The surface this binder covers on Glycos_transf_2, a protein from Lactobacillaceae, runs along an exposed strand, through the loop after it and onto a neighboring helix. The 92-residue minibinder lays its first strand against the target's, backbone to backbone, and rests its first helix alongside.

Target sequence: MLIVFFVIIATYNGEKYIQKQLQSILNQRQQPDEVIIRDDCSTDSTGNLIESFIKENGLSNWSFKINAFNKGYRGNF

Starting binder: MLRIALISPFVPERDGKPRRWNLGVEASDGSANLGVRIEDVDRATSLFAQMMDQLNKVASDGMPLDDALRRIKALAGLPPDATREPFDPDDN

Computed backbone of the complex, before any changes:
Amino acid sequence: MLIVFFVIIATYNGEKYIQKQLQSILNQRQQPDEVIIRDDCSTDSTGNLIESFIKENGLSNWSFKINAFNKGYRGNF
Amino acid sequence: MLRIALISPFVPERDGKPRRWNLGVEASDGSANLGVRIEDVDRATSLFAQMMDQLNKVASDGMPLDDALRRIKALAGLPPDATREPFDPDDN
């Protein structure tokens, strides 16, 4: 059976924690097939930190999108 | 094709209430639907990495998903029959 492993991250005002979380993915010996990050209309530097992380590490199988409005936990899944 | 998702919503502190982290595992065929609520940031970060390691073994090494789920439940301090808790936006 073919298995595709995704990591899905929903963030909101996580500027203090997001870089450590994203780095923990890169620290894995094996990488997921895709990483999907949805920002729930953060008002801090969370979105900028995510964009910089992806660009600086050349992560082509990662995607980042900012929601047009805050969806909360359920709305991001 | 089987799709397995590790889901990590980050819910920071709201109006002085404690933070809540909901880590989830879902499979497209319905064979996995697990959620873990964690308030401690360091524990949540550590568990996220441990969950990812187990699920990578399913995807890359052929570990049965049920074995990975049992290991994840043990790492999270959950009973073997644990399932996803209902979402509560107020999280007591």

Every structure here is computed, and every verdict on binding comes from a prediction, not a measurement. Each mutant is built on the best design so far and compared with it. All changes are in the binder.

## Mutant 1: positions 22 and 48

Q: What does p.Asn22Lys + p.Phe48Tyr do?

A: Predicted affinity falls sharply, and both changes are discarded. On the binder's second strand, Lys22 loses the contact asparagine makes with target Tyr73. On its helix, Tyr48 keeps target Val7 and Ile25 but loses Gln21. A hydroxyl may sit poorly in this greasy patch, though either change could be responsible.

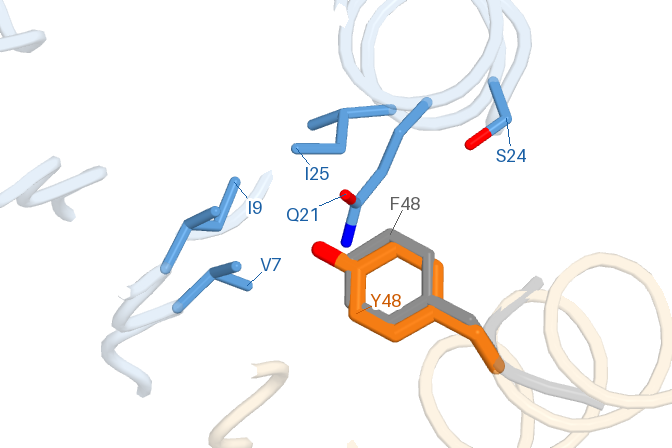
The p.Phe48Tyr change near target Val7, Gln21 and Ile25, with the old side chain gray, the new one orange and target residues blue. The close-ups each come from a single predicted structure, whose polar contacts are dashed; the text counts only contacts that most of the models share.

## Mutant 2: position 56

Q: How does p.Asn56Leu fare in the binder's helix?

A: It is predicted to stabilize the complex, and is carried forward. Asparagine touches target Phe5 and Gln30 and hydrogen-bonds to the Gln30 backbone. Leucine gives up that bond but keeps both contacts and adds target Gln28, Gln31 and Pro32. Broader nonpolar packing apparently outweighs the lost bond.

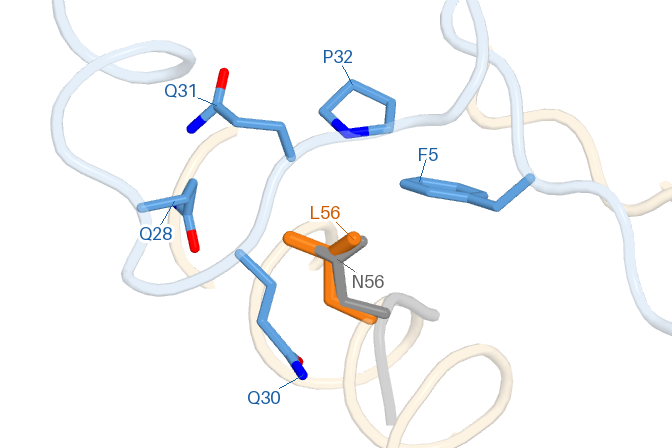
The p.Asn56Leu change with target Phe5, Gln28, Gln30, Gln31 and Pro32.

## Mutant 3: positions 2 and 10

Q: What comes of p.Leu2Trp + p.Phe10Leu, both in the binder's first strand?

A: The calculation strongly disfavors the pair, so Leu56 remains the only adopted change. Trp2 loses leucine's contact with target Met1 and its backbone bond to target Leu2. Where Phe10 lies against target Thr11, Tyr12 and Tyr17, leucine only grazes Tyr12. The strand seems to loosen at both ends, and neither change can be blamed alone.

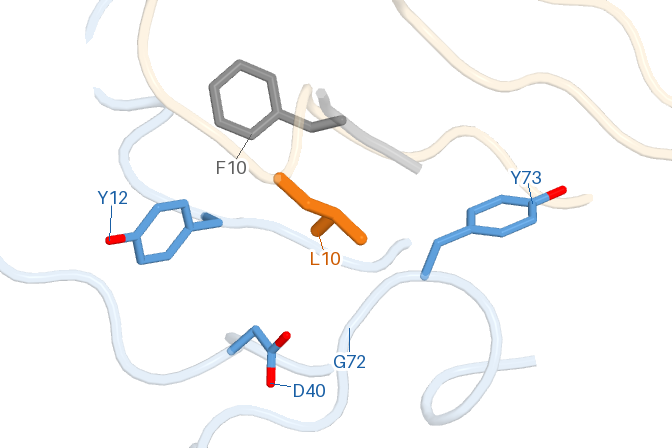
The p.Phe10Leu change near target Tyr12 and Tyr73, with the old binder laid onto the new pose.

## Mutant 4: position 19

Q: What happens with p.Arg19Pro in a binder loop?

A: Predicted affinity holds level, and arginine stays. Arg19 hydrogen-bonds to the backbone of target Asn13 and leans on Tyr17, while proline makes no lasting contact. Those loop interactions appear to contribute little.

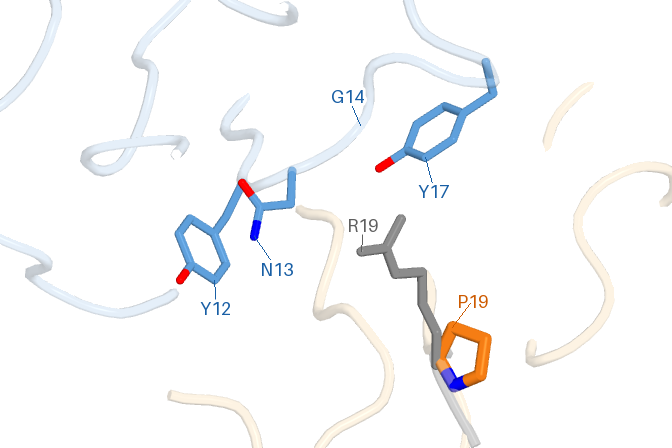
The p.Arg19Pro change near target Asn13 and Tyr17.

## Mutant 5: positions 41 and 45

Q: How does the binder's helix respond to p.Val41Glu + p.Thr45Leu?

A: Predicted affinity rises, and both changes join the best design so far. Glu41 rests on target Tyr17, as valine does. Leu45 keeps threonine's contact with target Lys20 and also reaches Gln21. Leucine suits helices and can cover the nonpolar stems of these side chains, a plausible benefit that this pairing does not isolate.

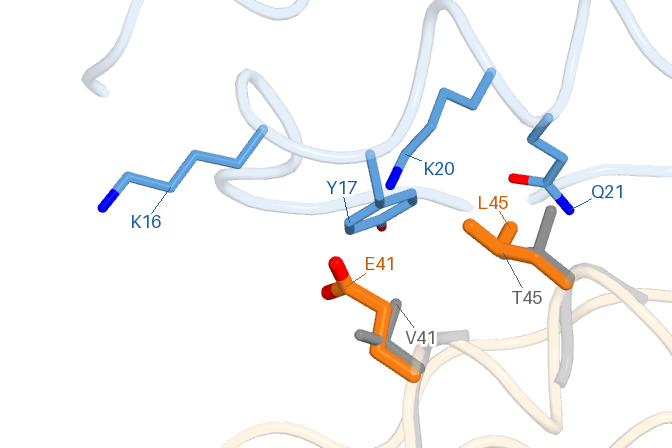
The p.Val41Glu + p.Thr45Leu changes with target Tyr17, Lys20 and Gln21.

## Mutant 6: positions 9 and 10

Q: What is the effect of p.Pro9Thr + p.Phe10Gln in the binder's first strand?

A: This pair is favored by the calculation and is kept. Thr9 retains proline's contact with target Tyr73 and trades Phe77 for Ala10. Phe10 by now only brushes target Ala10 and Tyr12, whereas Gln10 forms a backbone hydrogen bond with Ala10 and meets Tyr17. Removing proline's rigid ring may help the strands pair, but the credit belongs to both changes together.

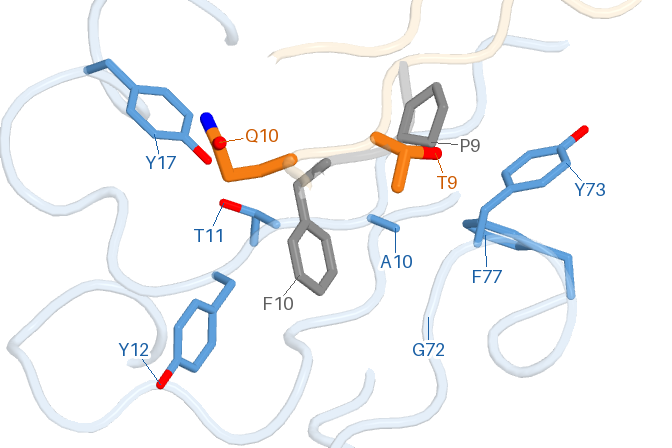
The p.Pro9Thr + p.Phe10Gln changes with target Ala10, Tyr17, Tyr73 and Phe77.

## Mutant 7: positions 45 and 48

Q: Where does p.Leu45Ile + p.Phe48Val lead?

A: These helix changes are predicted to destabilize the complex and are dropped. Ile45 still touches target Lys20 and Gln21, but Val48 loses phenylalanine's hold on target Val7, Ile9, Gln21 and Ile25. Binder Leu56 also loses some packing. Valine is probably too short for this patch, and new salt bridges from binder Glu41 and Asp42 to target Lys20 do not compensate.

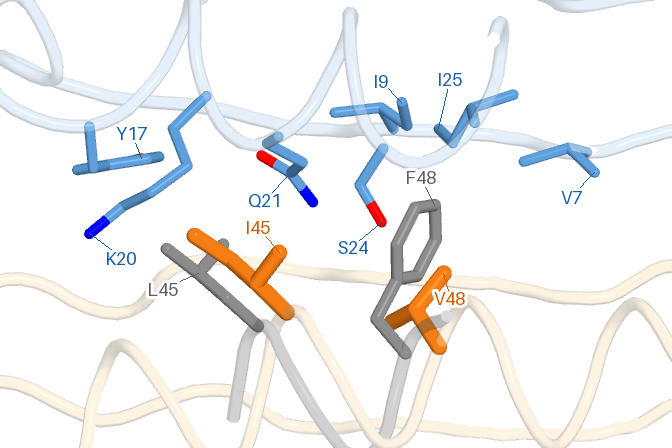
The p.Leu45Ile + p.Phe48Val changes with target Val7, Ile9, Lys20, Gln21 and Ile25.

## Mutant 8: positions 42 and 55

Q: What about p.Asp42Glu + p.Leu55Val, also in the helix?

A: The calculation has no real preference, so neither is adopted. Binder Asp42 only skims target Lys20, and glutamate finds no steady partner. Val55 reaches target Phe5 as leucine does, suggesting that a smaller nonpolar side chain suffices there.

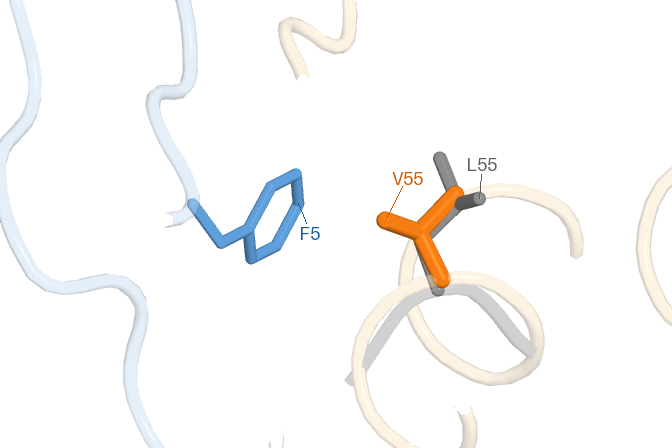
The p.Leu55Val change beside target Phe5.

## Mutant 9: positions 3 and 6

Q: How does the binder's first strand take p.Arg3Lys + p.Leu6Met?

A: Predicted affinity barely moves, and the best design so far stands. Lys3 takes over arginine's contact with target Phe6. Met6, like leucine, touches target Phe5 and bonds to the backbones of target Phe6 and Ile8. Both swaps preserve the original chemistry, which likely explains the tie.

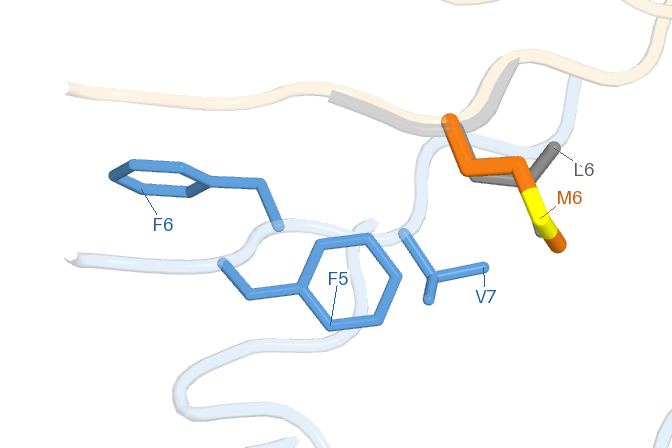
The p.Leu6Met change with target Phe5, Phe6 and Val7.

## Mutant 10: positions 6 and 41

Q: What follows from p.Leu6Phe + p.Glu41Ala?

A: The complex is predicted to be about as stable as before, and neither change is kept. Binder Phe6 preserves leucine's packing and backbone bonds, and Ala41 still touches target Tyr17. Glutamate thus looks dispensable, hinting that position 45 matters more in mutant 5.

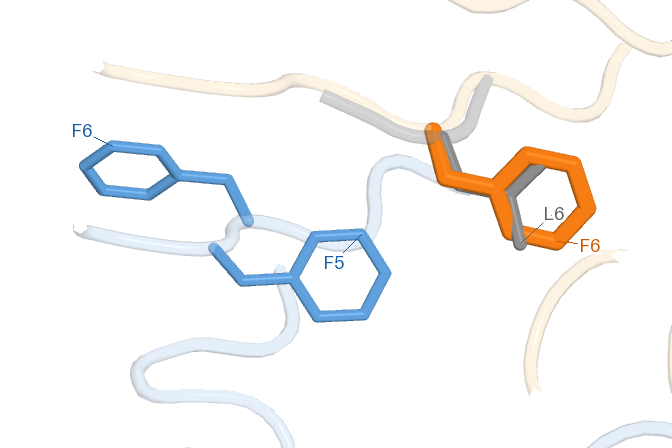
The p.Leu6Phe change beside target Phe5 and Phe6.

## Mutant 11: positions 10 and 19

Q: What does the calculation make of p.Gln10Phe + p.Arg19Glu?

A: It rates them about even with the best design so far, which stays. Back in the binder's strand, Phe10 matches glutamine's backbone bond to target Ala10 and its contact with Tyr17. Glu19 loses arginine's bonds to the target's Tyr12 and Asn13 backbone. Since phenylalanine serves beside Thr9, the gain in mutant 6 may owe more to replacing proline.

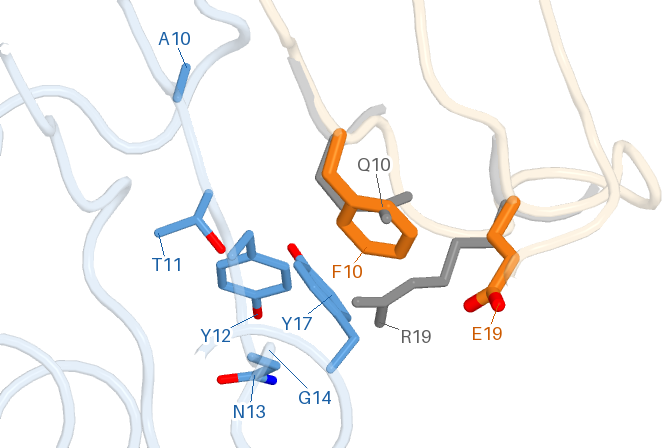
The p.Gln10Phe + p.Arg19Glu changes with target Ala10, Tyr12, Asn13 and Tyr17.

## Mutant 12: positions 2 and 9

Q: How do two strand methionines, p.Leu2Met + p.Thr9Met, perform?

A: Predicted affinity is essentially unchanged, and both are set aside. Unlike tryptophan, flexible Met2 keeps leucine's packing on target Met1 and Ile3 and all its backbone pairing. Met9 adds target Gly72 to threonine's Ala10 and Tyr73, without evident benefit.

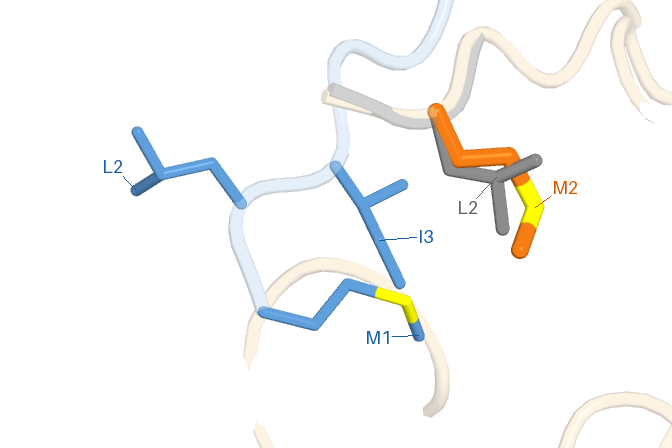
The p.Leu2Met change with target Met1, Leu2 and Ile3.

## Mutant 13: positions 9 and 59

Q: What results from p.Thr9Ile + p.Ala59Val?

A: The pair is neither favored nor disfavored by the calculation, and is not retained. Ile9 meets target Ala10 and Tyr73 just as threonine does, so the hydroxyl seems unnecessary. In the helix, Val59 settles on target Phe5, which alanine hardly reaches, but binder Leu56 loses target Gln31 and Pro32. These effects may cancel.

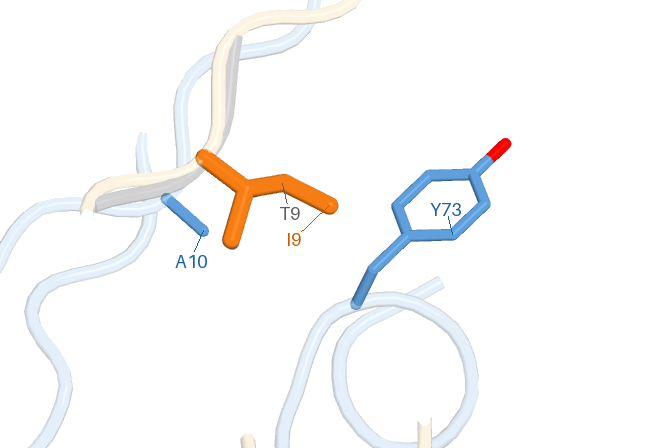
The p.Thr9Ile change with target Ala10 and Tyr73.

## Mutant 14: position 45

Q: What does p.Leu45Ile do by itself?

A: Predicted affinity stays about the same, and leucine remains. Isoleucine keeps target Lys20 and lets go of Gln21, so that contact alone is unlikely to explain mutant 5. This result also points to p.Phe48Val as the main cause of the loss in mutant 7.

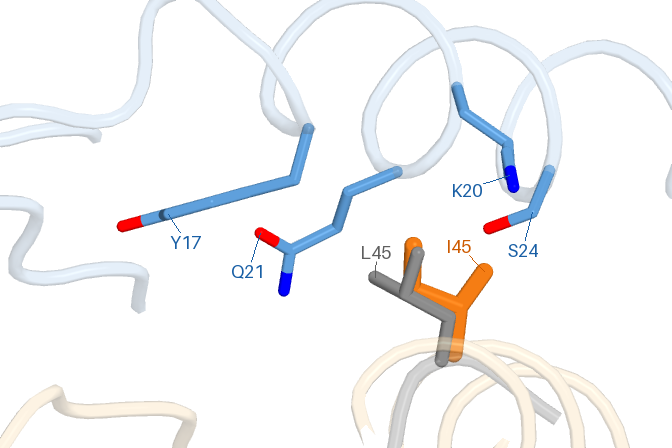
The p.Leu45Ile change near target Lys20 and Gln21.

## Mutant 15: position 59

Q: How does p.Ala59Ser compare?

A: It has no appreciable effect on predicted stability and is left out. Serine, like alanine, scarcely reaches target Ile3 and Phe5 from the binder's helix, and its hydroxyl finds no target partner.

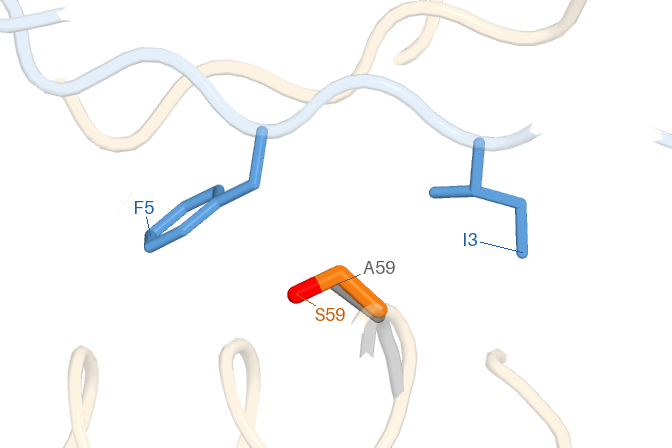
The p.Ala59Ser change near target Ile3 and Phe5.

## Mutant 16: positions 19 and 45

Q: What is the verdict on p.Arg19Val + p.Leu45Tyr?

A: Predicted affinity falls, so the best design so far is unchanged. Val19 gives up arginine's bonds to the target loop and just brushes Tyr17. Tyr45 keeps target Lys20, loses Gln21, and both touches Tyr17 and bonds to its backbone. Binder Ile7 and Glu26 lose target Tyr73. Because other replacements of Arg19 are tolerated, the bulky tyrosine is the likelier cause, though it is not tested alone.

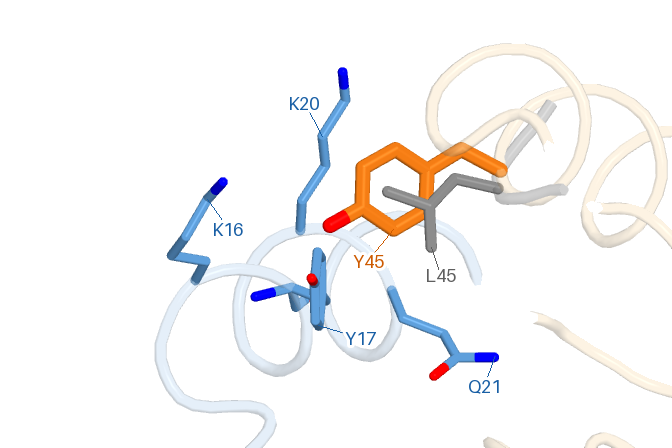
The p.Leu45Tyr change with target Tyr17, Lys20 and Gln21.

## Mutant 17: positions 12 and 91

Q: What happens in the binder's loops with p.Pro12Gly + p.Asp91Leu?

A: Predicted affinity is much the same, and neither change is taken up. Gly12 replaces proline's packing on target Tyr12 with a backbone hydrogen bond, and binder Gln10 gains bonds to target Thr11 and Tyr12. Contacts from binder Thr9, Arg19 and Glu26 are lost, perhaps offsetting these gains. Neither residue at position 91 engages the target.

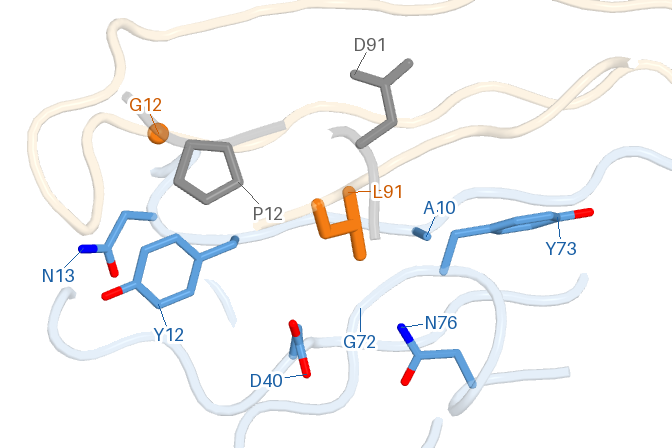
The p.Pro12Gly + p.Asp91Leu changes with target Ala10, Tyr12 and Asn13, the old binder laid onto the new pose.

## What this target wants

The best design overall is mutant 6, carrying p.Pro9Thr + p.Phe10Gln + p.Val41Glu + p.Thr45Leu + p.Asn56Leu. Its predicted affinity is far above the starting binder's, and its interface is modelled with confidence.

Final binder: MLRIALISTQVPERDGKPRRWNLGVEASDGSANLGVRIEDEDRALSLFAQMMDQLLKVASDGMPLDDALRRIKALAGLPPDATREPFDPDDN

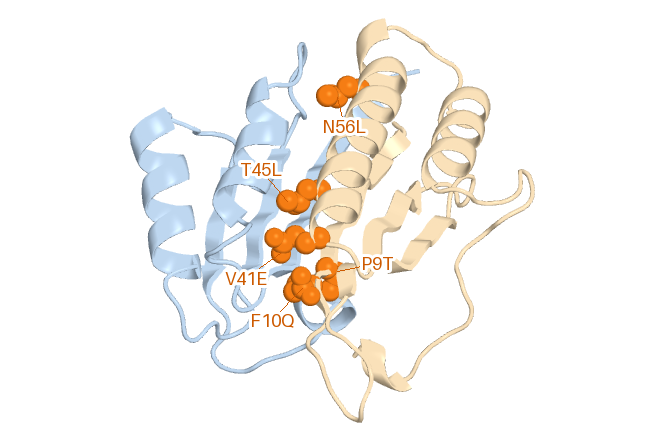
The whole final complex, with the target pale blue, the binder pale orange and side chains that differ from the start as orange spheres.

The predictions favor a binder strand that pairs with the target's backbone from Leu2 to Ala10. Along that binder strand, position 2 accepts leucine or methionine, position 6 leucine, methionine or phenylalanine, position 9 threonine, isoleucine or methionine, and position 10 glutamine or phenylalanine.

On the binder's helix, they favor nonpolar packing: Phe48 over target Val7, Ile9 and Ile25, Leu56 between target Phe5 and the Gln28 to Pro32 loop, and leucine or isoleucine at 45 against target Lys20. Binder Met52, never varied, also covers target Phe5 and Ile25. Binder positions 19, 41, 42 and 59 look permissive, and extra salt bridges or loop hydrogen bonds bring no clear predicted gain.

The clearest thing to avoid is shrinking binder Phe48. Tyr48, Tyr45, Trp2, Leu10, Lys22 and Pro9 in the binder also warrant caution, although the predictions count against each only in combination with another change.